# Side-chain preferences of a minibinder against a Cantharellales DRBM domain-containing protein

The target is a DRBM domain-containing protein from Cantharellales, or possibly one domain of it.

Target sequence: MPGTGRTYSAHVFGGYSRQLNNYIQSTRGRHTITWEEYPSGELHRLIWTVVIRVDGYPYGSGADYRKNIARDQAAMIALMTLGVIPVQYPY

Starting minibinder sequence: MLDEGFTKEEIIEHYEIELRFYDEALEYMEENKNSGKFSPEIFKFLEEQRELTKKKIEEYKSL

Predicted starting complex, target first:
């Protein structure tokens, strides 16, 4: 199945989770962030889907067999939803 | 499909989780569209991602 569009290069990933955490910390507790992590598949071969909620509302989502990549994709979208970074297409 | 190490059911399950996210996020943004809280660009981005996700689900269900 070529062309799934889930190839994530180093320039797309790197520091979005940290940047989101830094932003939320800068609000000094005015916002609550939760990370929902959903595995699917067999335990040795999982797809991770991560959903980020801010104050109970969904702000970002990402998916990858590598959990840290799924978390970074979700963080990137959450930062775009927050208006912290400009909207970017992952492909 | 098995060459990717995942069954179509596993792939569909993850897309359905993403679809629920897009549906819920867009509903929330629509409820707040007059507040100025969300840009038109993020609305468009999420709508486009929702449609791509729906197409992926249909594609894998037909396999």
């Amino acid at each position: 199945m070529p062309g799934t569009g889930r190839t994530y290069s180093a320039h797309v990933f790197g520091g979005y989770s940290r940047q989101l955490n830094n932003y939320i910390q800068s609000t000094r507790g005015r916002h609550t962030i939760t990370w929902e992590e959903y595995p699917s598949g067999e335990l040795h071969r999982l797809i991770w889907t991560v959903v980020i909620r801010v104050d109970g509302y969904p702000y970002g989502s990402g998916a990858d067999y590598r959990k840290n990549i799924a978390r970074d994709q979700a963080a990137m979208i959450a930062l775009m939803t927050l208006g912290v970074i400009p909207v970017q297409y992952p492909y | 499909m098995l060459d990717e190490g995942f069954t179509k059911e596993e792939i569909i399950e993850h897309y359905e989780i993403e679809l629920r996210f897009y549906d819920e996020a867009l509903e929330y943004m629509e409820e707040n569209k007059n507040s100025g809280k969300f840009s038109p660009e993020i609305f468009k981005f999420l709508e486009e991602q929702r449609e791509l996700t729906k197409k992926k689900i249909e594609e894998y269900k037909s396999l």

All structures and binding effects described here are computed predictions, not experimental measurements.

## 1. Candidate F21M

In the starting design, which serves as the initial lead, F21 on helix 1 lies against the target's strand residues V51, P58, Y59, G60 and S61. Replacing it with methionine is predicted to be deleterious, and the mutation is dropped. M21 reaches only V51 and P58, although binder A25 now also meets P58. A slender, flexible chain probably covers the surface around G60 less well than a flat ring.

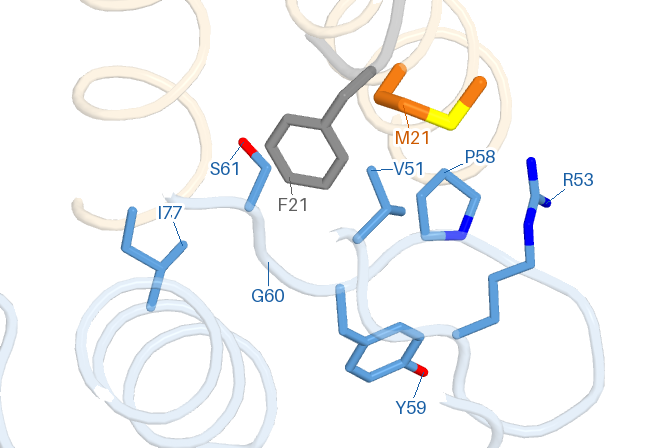
F21M, with the old side chain in gray, the new one in orange, and target residues including V51, P58 and G60 in blue. The close-ups each come from a single predicted structure, whose polar contacts are dashed; the discussion ignores those that don't recur across predictions.

## 2. Candidate F21Y

F21Y adds a hydroxyl to the same ring, which covers target V51 and P58 through S61. This is predicted to be strongly damaging, so phenylalanine stays. Tyrosine touches the same residues, leaving the contacts alone unable to explain the result. One possibility is that the hydroxyl is shielded from water without finding a hydrogen-bond partner.

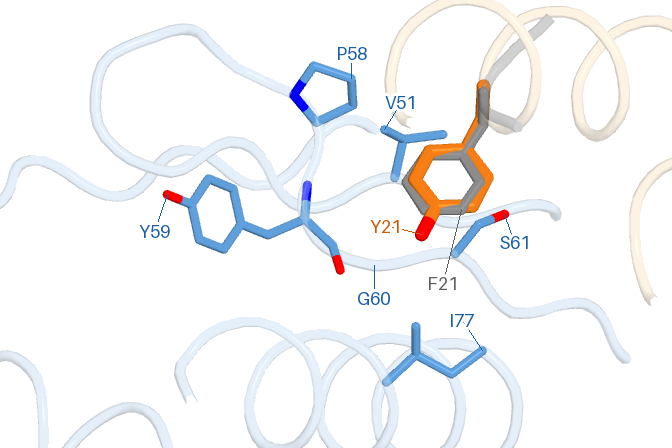
F21Y beside target V51, P58, Y59, G60, S61 and I77.

## 3. Candidate K44Y

Binder K44, on helix 2, has no stable contact with the target. A tyrosine here is predicted to be neutral and is not adopted. Y44 likewise finds no partner, which suggests a position outside the interface. Binder E48 loses its hydrogen bond and packing with target Y89, at no evident cost.

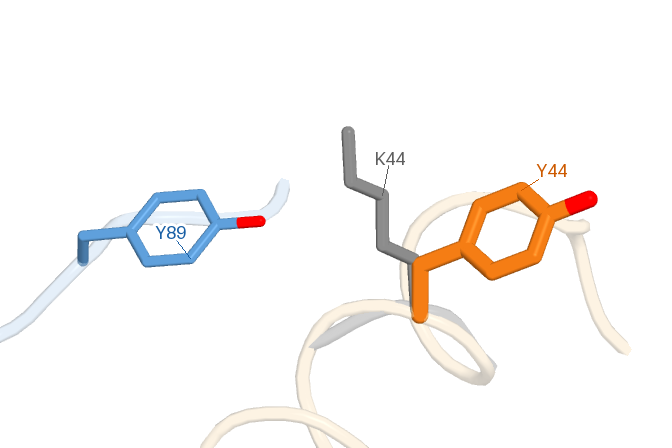
K44Y shown with target Y89.

## 4. Candidate I17L

I17L moves the branch point of a helix 1 side chain that rests on target strand residues Y38 and T49. The mutation is predicted to be tolerated, leaving the current lead unchanged. Leucine keeps both partners, while binder E48 loses its packing against target Y89. Either aliphatic shape appears to suit this patch.

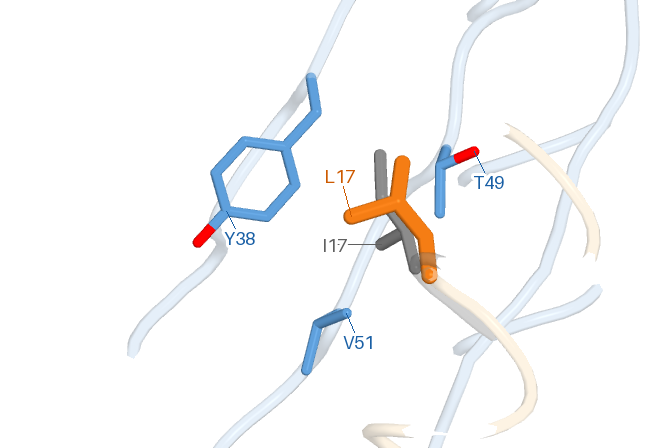
I17L with target Y38, T49 and V51.

## 5. Candidate H14E

H14 on helix 1 leans on target I47, and this candidate makes it a glutamate. The predicted effect is neutral, and histidine is retained. E14 touches target T4 and A63 as well as I47, while binder F21 loses target V51. The wider contact may be offset by that loss or by the cost of partly burying a charge.

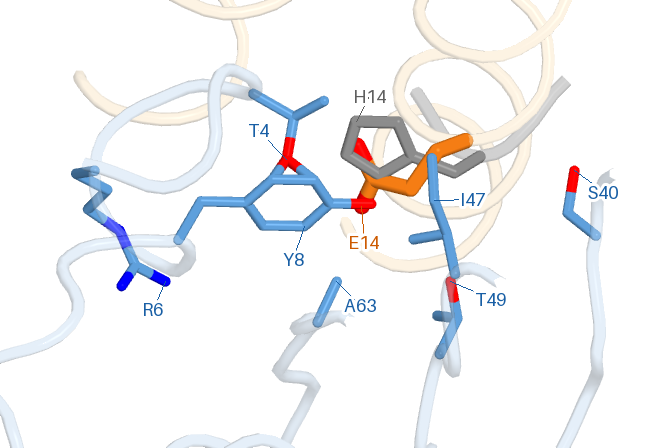
H14E among target residues including T4, I47, T49 and A63.

## 6. Candidate E18R

E18R reverses the charge of a helix 1 residue that forms a salt bridge with target R6. It is predicted to be tolerated, but is not carried forward. R18 merely grazes target T49 and A63, and binder H14 gains a hydrogen bond to T49. The salt bridge may contribute little, as is common for ion pairs exposed to water.

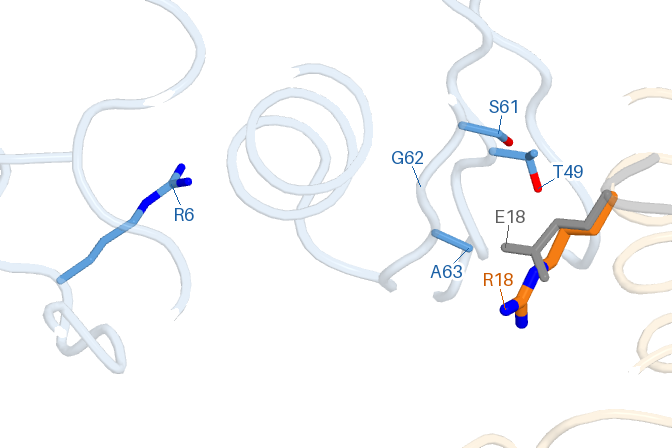
E18R with target R6, T49, S61, G62 and A63.

## 7. Candidate F45L

F45 on helix 2 sits against I77 and M80 of a target helix and V87, Y89 and P90 of the following loop. Leucine in its place is predicted to be neutral, so the current lead stands. L45 keeps M80, V87 and Y89, and binder A25 picks up target P58. A smaller hydrophobic group apparently supplies most of what this site needs.

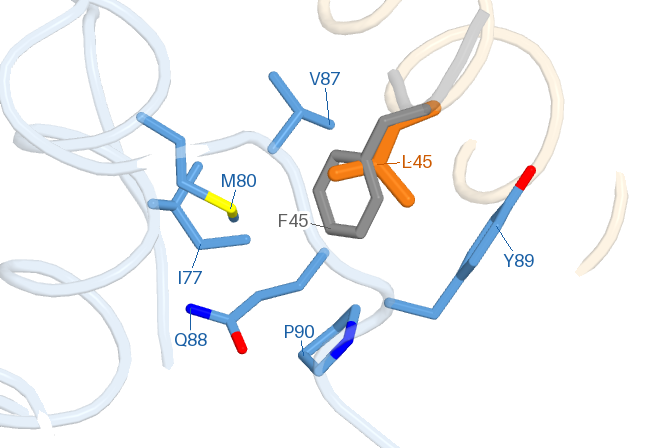
F45L against target I77, M80 and V87 through P90.

## 8. Candidate F6H

Near the start of helix 1, F6 contacts target R45, L46 and I47. Its mutation to histidine is predicted to be beneficial, and this candidate becomes the current lead. H6 keeps R45 and I47, exchanges L46 for target Y65, and forms a hydrogen bond to the R45 backbone. A smaller, polar ring plausibly suits a loop with backbone groups available for pairing.

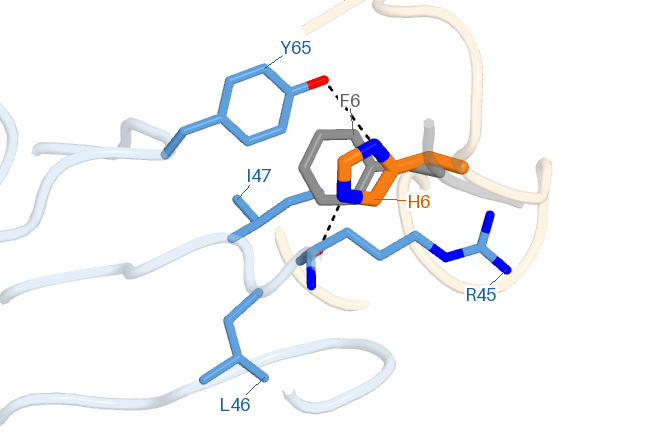
F6H beside target R45, L46, I47 and Y65.

## 9. Candidate E13I

E13I puts a branched hydrocarbon on helix 1 where glutamate lies against target S40. The change is predicted to be damaging and is discarded. I13 scarcely reaches S40, and binder H6 and F21 lose target Y65 and V51, respectively. New contacts from binder L2 to target P2 and from binder H14 to target T49 do not compensate. A longer, polar chain may be the better neighbor for serine.

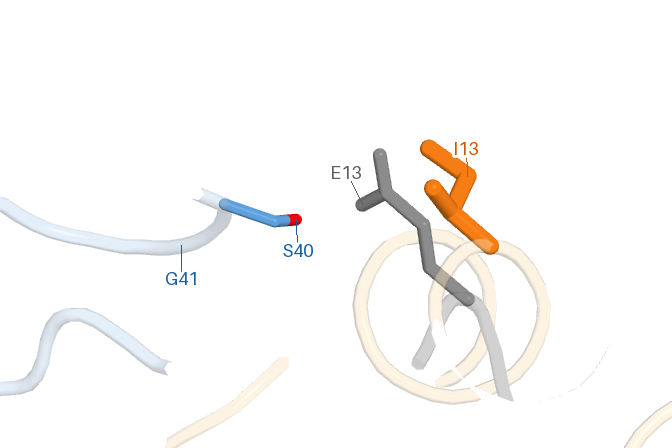
E13I with target S40 and G41.

## 10. Candidate E10M

Binder E10, on helix 1, touches target G41 and sits close to the like charge of target E42. Methionine at this position is predicted to be advantageous, making F6H/E10M the current lead. M10 keeps G41 and adds target I47, so relief of repulsion and extra hydrophobic packing are both likely contributors. Binder H6 moves onto E42 and gives up I47 and R45, which suggests that its bond to the R45 backbone is dispensable.

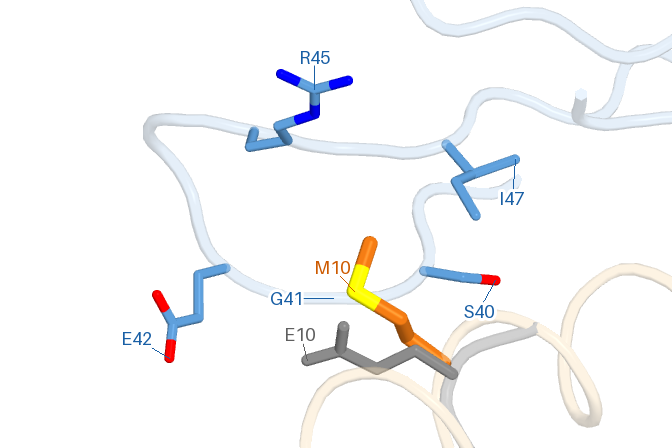
E10M near target S40, G41, E42, R45 and I47.

## 11. Candidate I42L

On helix 2, I42 nestles against target M80, T81 and V87. Exchanging it for leucine is predicted to be deleterious, and isoleucine remains. L42 has the same partners, but binder F38 loses contact with target Y59. The shape of isoleucine may therefore help to position the neighboring ring.

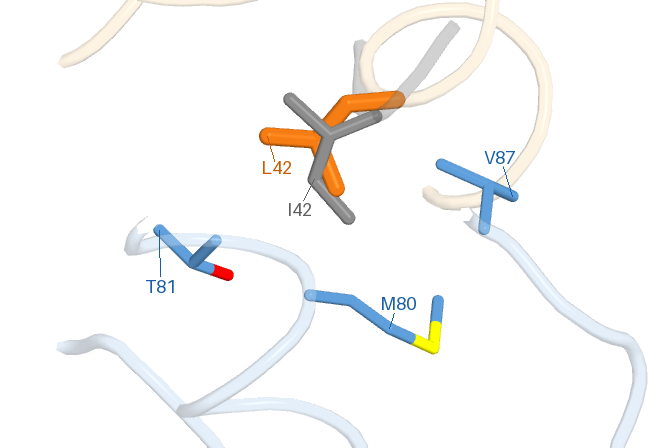
I42L against target M80, T81 and V87.

## 12. Candidate L52F

L52F enlarges a helix 2 residue that only brushes target T4. With an effect predicted to be neutral, it does not displace the current lead. F52 reaches target G5 and R6, and binder H14 meets target G3. These partners lie in the target's glycine-rich N-terminal stretch, which may be too mobile to reward added packing.

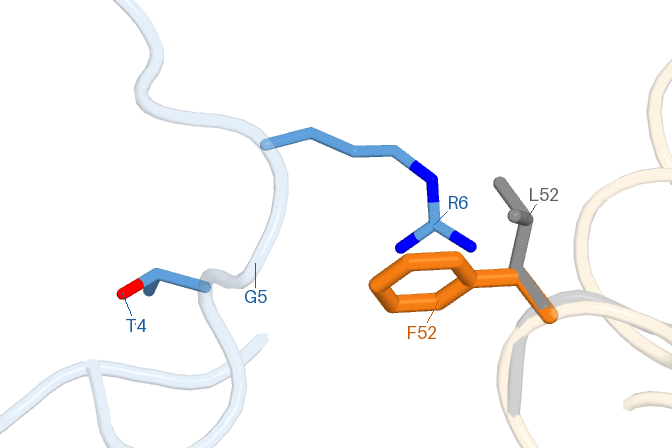
L52F beside target T4, G5 and R6.

## 13. Candidate E18L

In the current lead, binder E18 no longer pairs with target R6 and makes only glancing contact with target G3, T4, T49 and S61 through A63. Leucine here is predicted to be damaging and is not kept. L18 settles on T49, to which binder H14 gains a hydrogen bond. Since arginine is tolerated in the starting design, the position may prefer a long, polar chain of either charge.

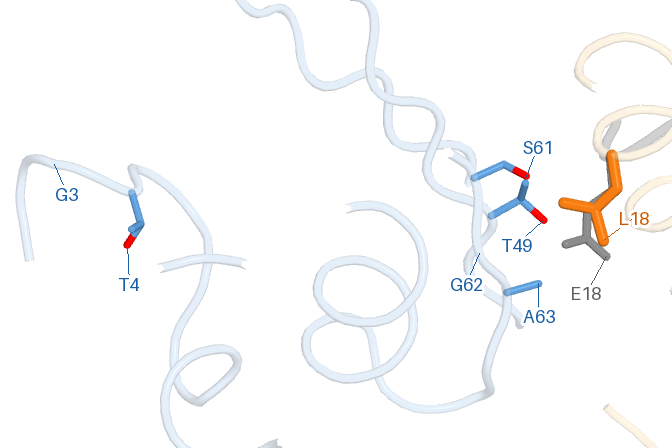
E18L among target G3, T4, T49, S61, G62 and A63.

## 14. Candidate L46H

Binder L46, on helix 2, makes only marginal contact with target I77. Mutation to histidine is predicted to be severely deleterious, so leucine stays. H46 lightly touches target Y59, I77 and T81, while binder H6 trades target E42 for I47 and Y65. Such faint contacts explain little, but a polar ring may be poorly accommodated beside this largely hydrophobic surface, or may disturb the binder's own packing.

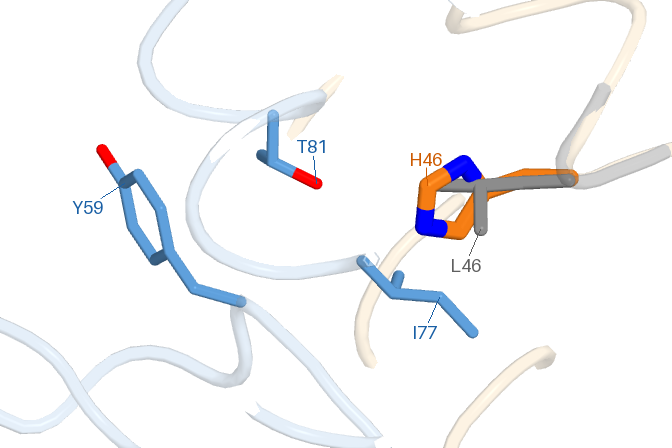
L46H with target Y59, I77 and T81.

## 15. Candidate F45W

F45W places a larger ring where binder F45 meets target I77, M80, V87, Y89 and P90. It is predicted to be highly damaging and is set aside. W45 forms a hydrogen bond to the backbone of target Q88 but loses P90, while binder E48 and F21 lose target Y89 and V51, respectively. Because similar losses are tolerated in earlier candidates, as is leucine here, excess bulk is the likelier cause.

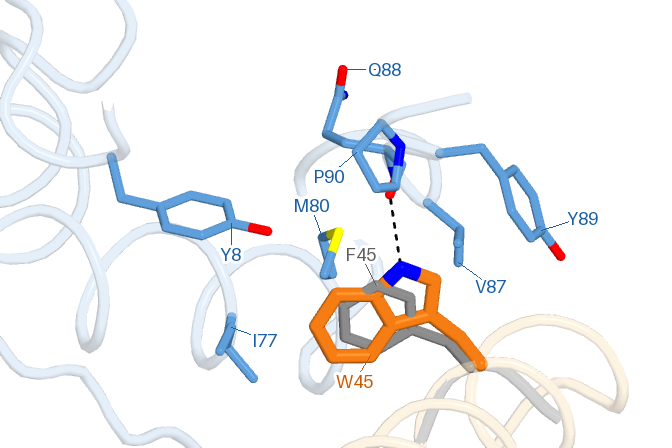
F45W among target residues including I77, M80, Q88, Y89 and P90.

## 16. Candidate F38I

From the loop between the binder's helices, F38 contacts target Y59 and T81. An isoleucine replacement is predicted to be strongly deleterious, and the current lead is retained. I38 has no lasting target contact, and the binder shifts, with its E4 and H6 engaging target R45 and H6 leaving target E42. The phenyl ring probably anchors this end of the binder by spanning a target strand and helix.

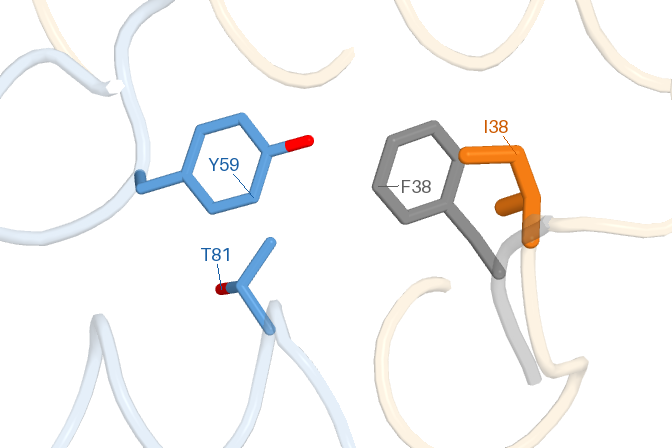
F38I with target Y59 and T81.

## 17. Candidate E18T

E18T shortens the binder glutamate that skims target G3, T4, T49 and S61 through A63. The mutation is predicted to be severely damaging and is not adopted. T18 only grazes T49 and S61, and the binder repositions. Binder H14 gains a hydrogen bond to T49, while binder H6 and E13 lose target E42 and S40, respectively. Threonine lacks the reach of glutamate or arginine and favors helices less than leucine does, which may explain the larger penalty.

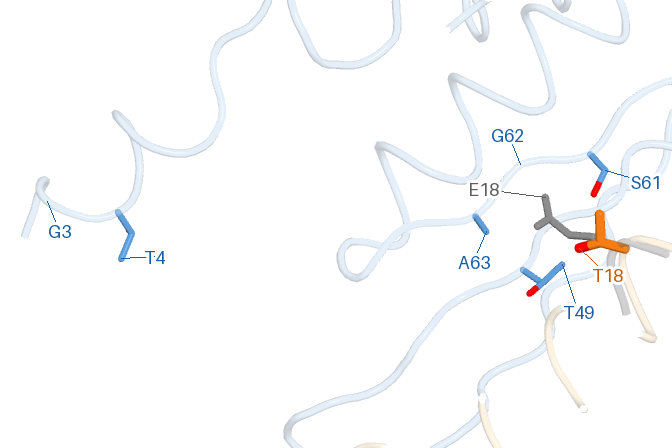
E18T near target G3, T4, T49, S61, G62 and A63.

## 18. Candidate E24M

E24 on helix 1 forms a salt bridge with target R53 and rests against target P58. Substituting methionine is predicted to be highly deleterious, so glutamate is kept. M24 still meets P58 but cannot form the ion pair. The binder shifts, and its H6, E13 and F21 lose target E42, S40 and V51, respectively. This salt bridge seems to help hold helix 1 in register.

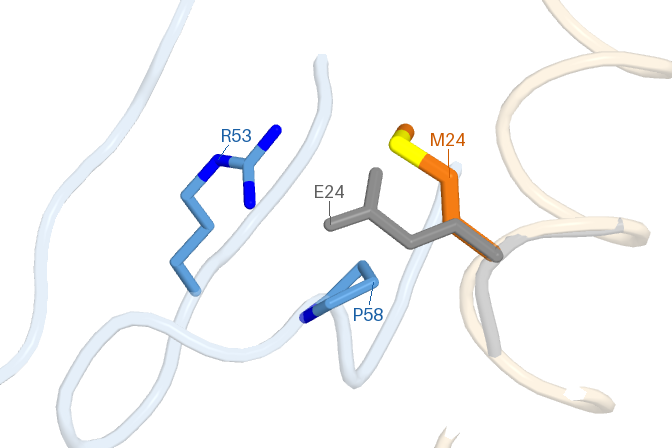
E24M beside target R53 and P58.

## 19. Candidate E48D

E48D removes a methylene from the helix 2 residue that lies against target Y89 and hydrogen-bonds to it. The change is predicted to be tolerated, without replacing the current lead. D48 preserves both interactions, while binder F45 gains target Q88 and binder H6 loses its packing against target E42. Either carboxylate appears able to reach the tyrosine.

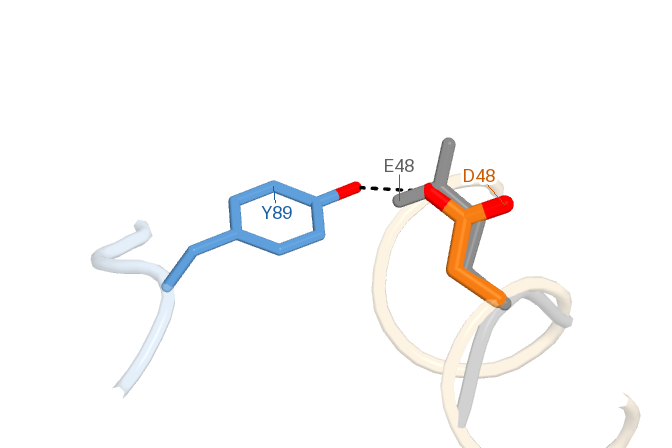
E48D with target Y89.

## The resulting design and what the target favors

The best design overall is F6H/E10M. It is predicted to be strongly advantageous relative to the starting design, and its interface is modelled with confidence.

Final sequence: MLDEGHTKEMIIEHYEIELRFYDEALEYMEENKNSGKFSPEIFKFLEEQRELTKKKIEEYKSL

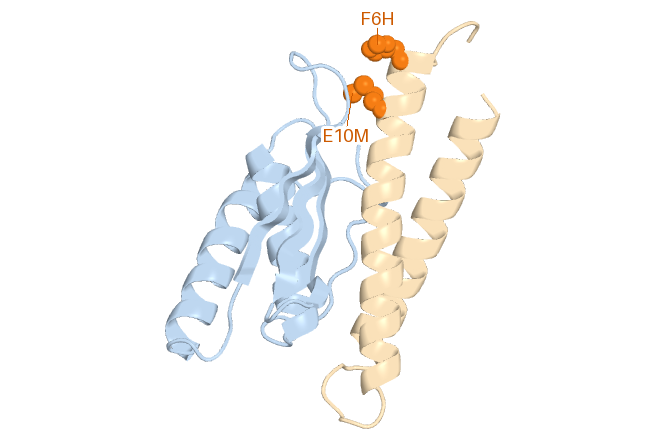
The whole final complex, with the target in pale blue, the binder in pale orange, and the F6H/E10M side chains as orange spheres.

The predictions favor a binder that covers the target's strands and adjoining helix with closely fitted hydrophobic side chains. Phenylalanine is preferred at binder position 21, over target V51 and P58 through S61, and at position 38, across target Y59 and T81. Binder position 42 favors isoleucine over leucine, and position 46 leucine over histidine. There is more latitude at position 17, which accepts isoleucine or leucine, and at position 45, which accepts phenylalanine or leucine.

Around this core, the modelled preferences follow the local chemistry. Binder position 24 favors an acid opposite target R53, whereas position 10 does better with uncharged methionine near target E42 and I47. Histidine suits position 6, glutamate position 13, and a long, polar chain position 18, while either acid serves at position 48. In the final model, binder Y15, Q49 and T53 also engage the target's N-terminus, and binder A25, Y28 and M29 extend the hydrophobic patch, but these positions are untested.

The predictions argue against a hydroxyl or loss of the ring at binder position 21, a shorter aliphatic chain at 38, tryptophan at 45, a polar ring at 46, loss of the charge at 24, and short, branched residues at 13 or 18. They favor matching shape and polarity to each site over simply adding contacts, which often brings no predicted gain in binding.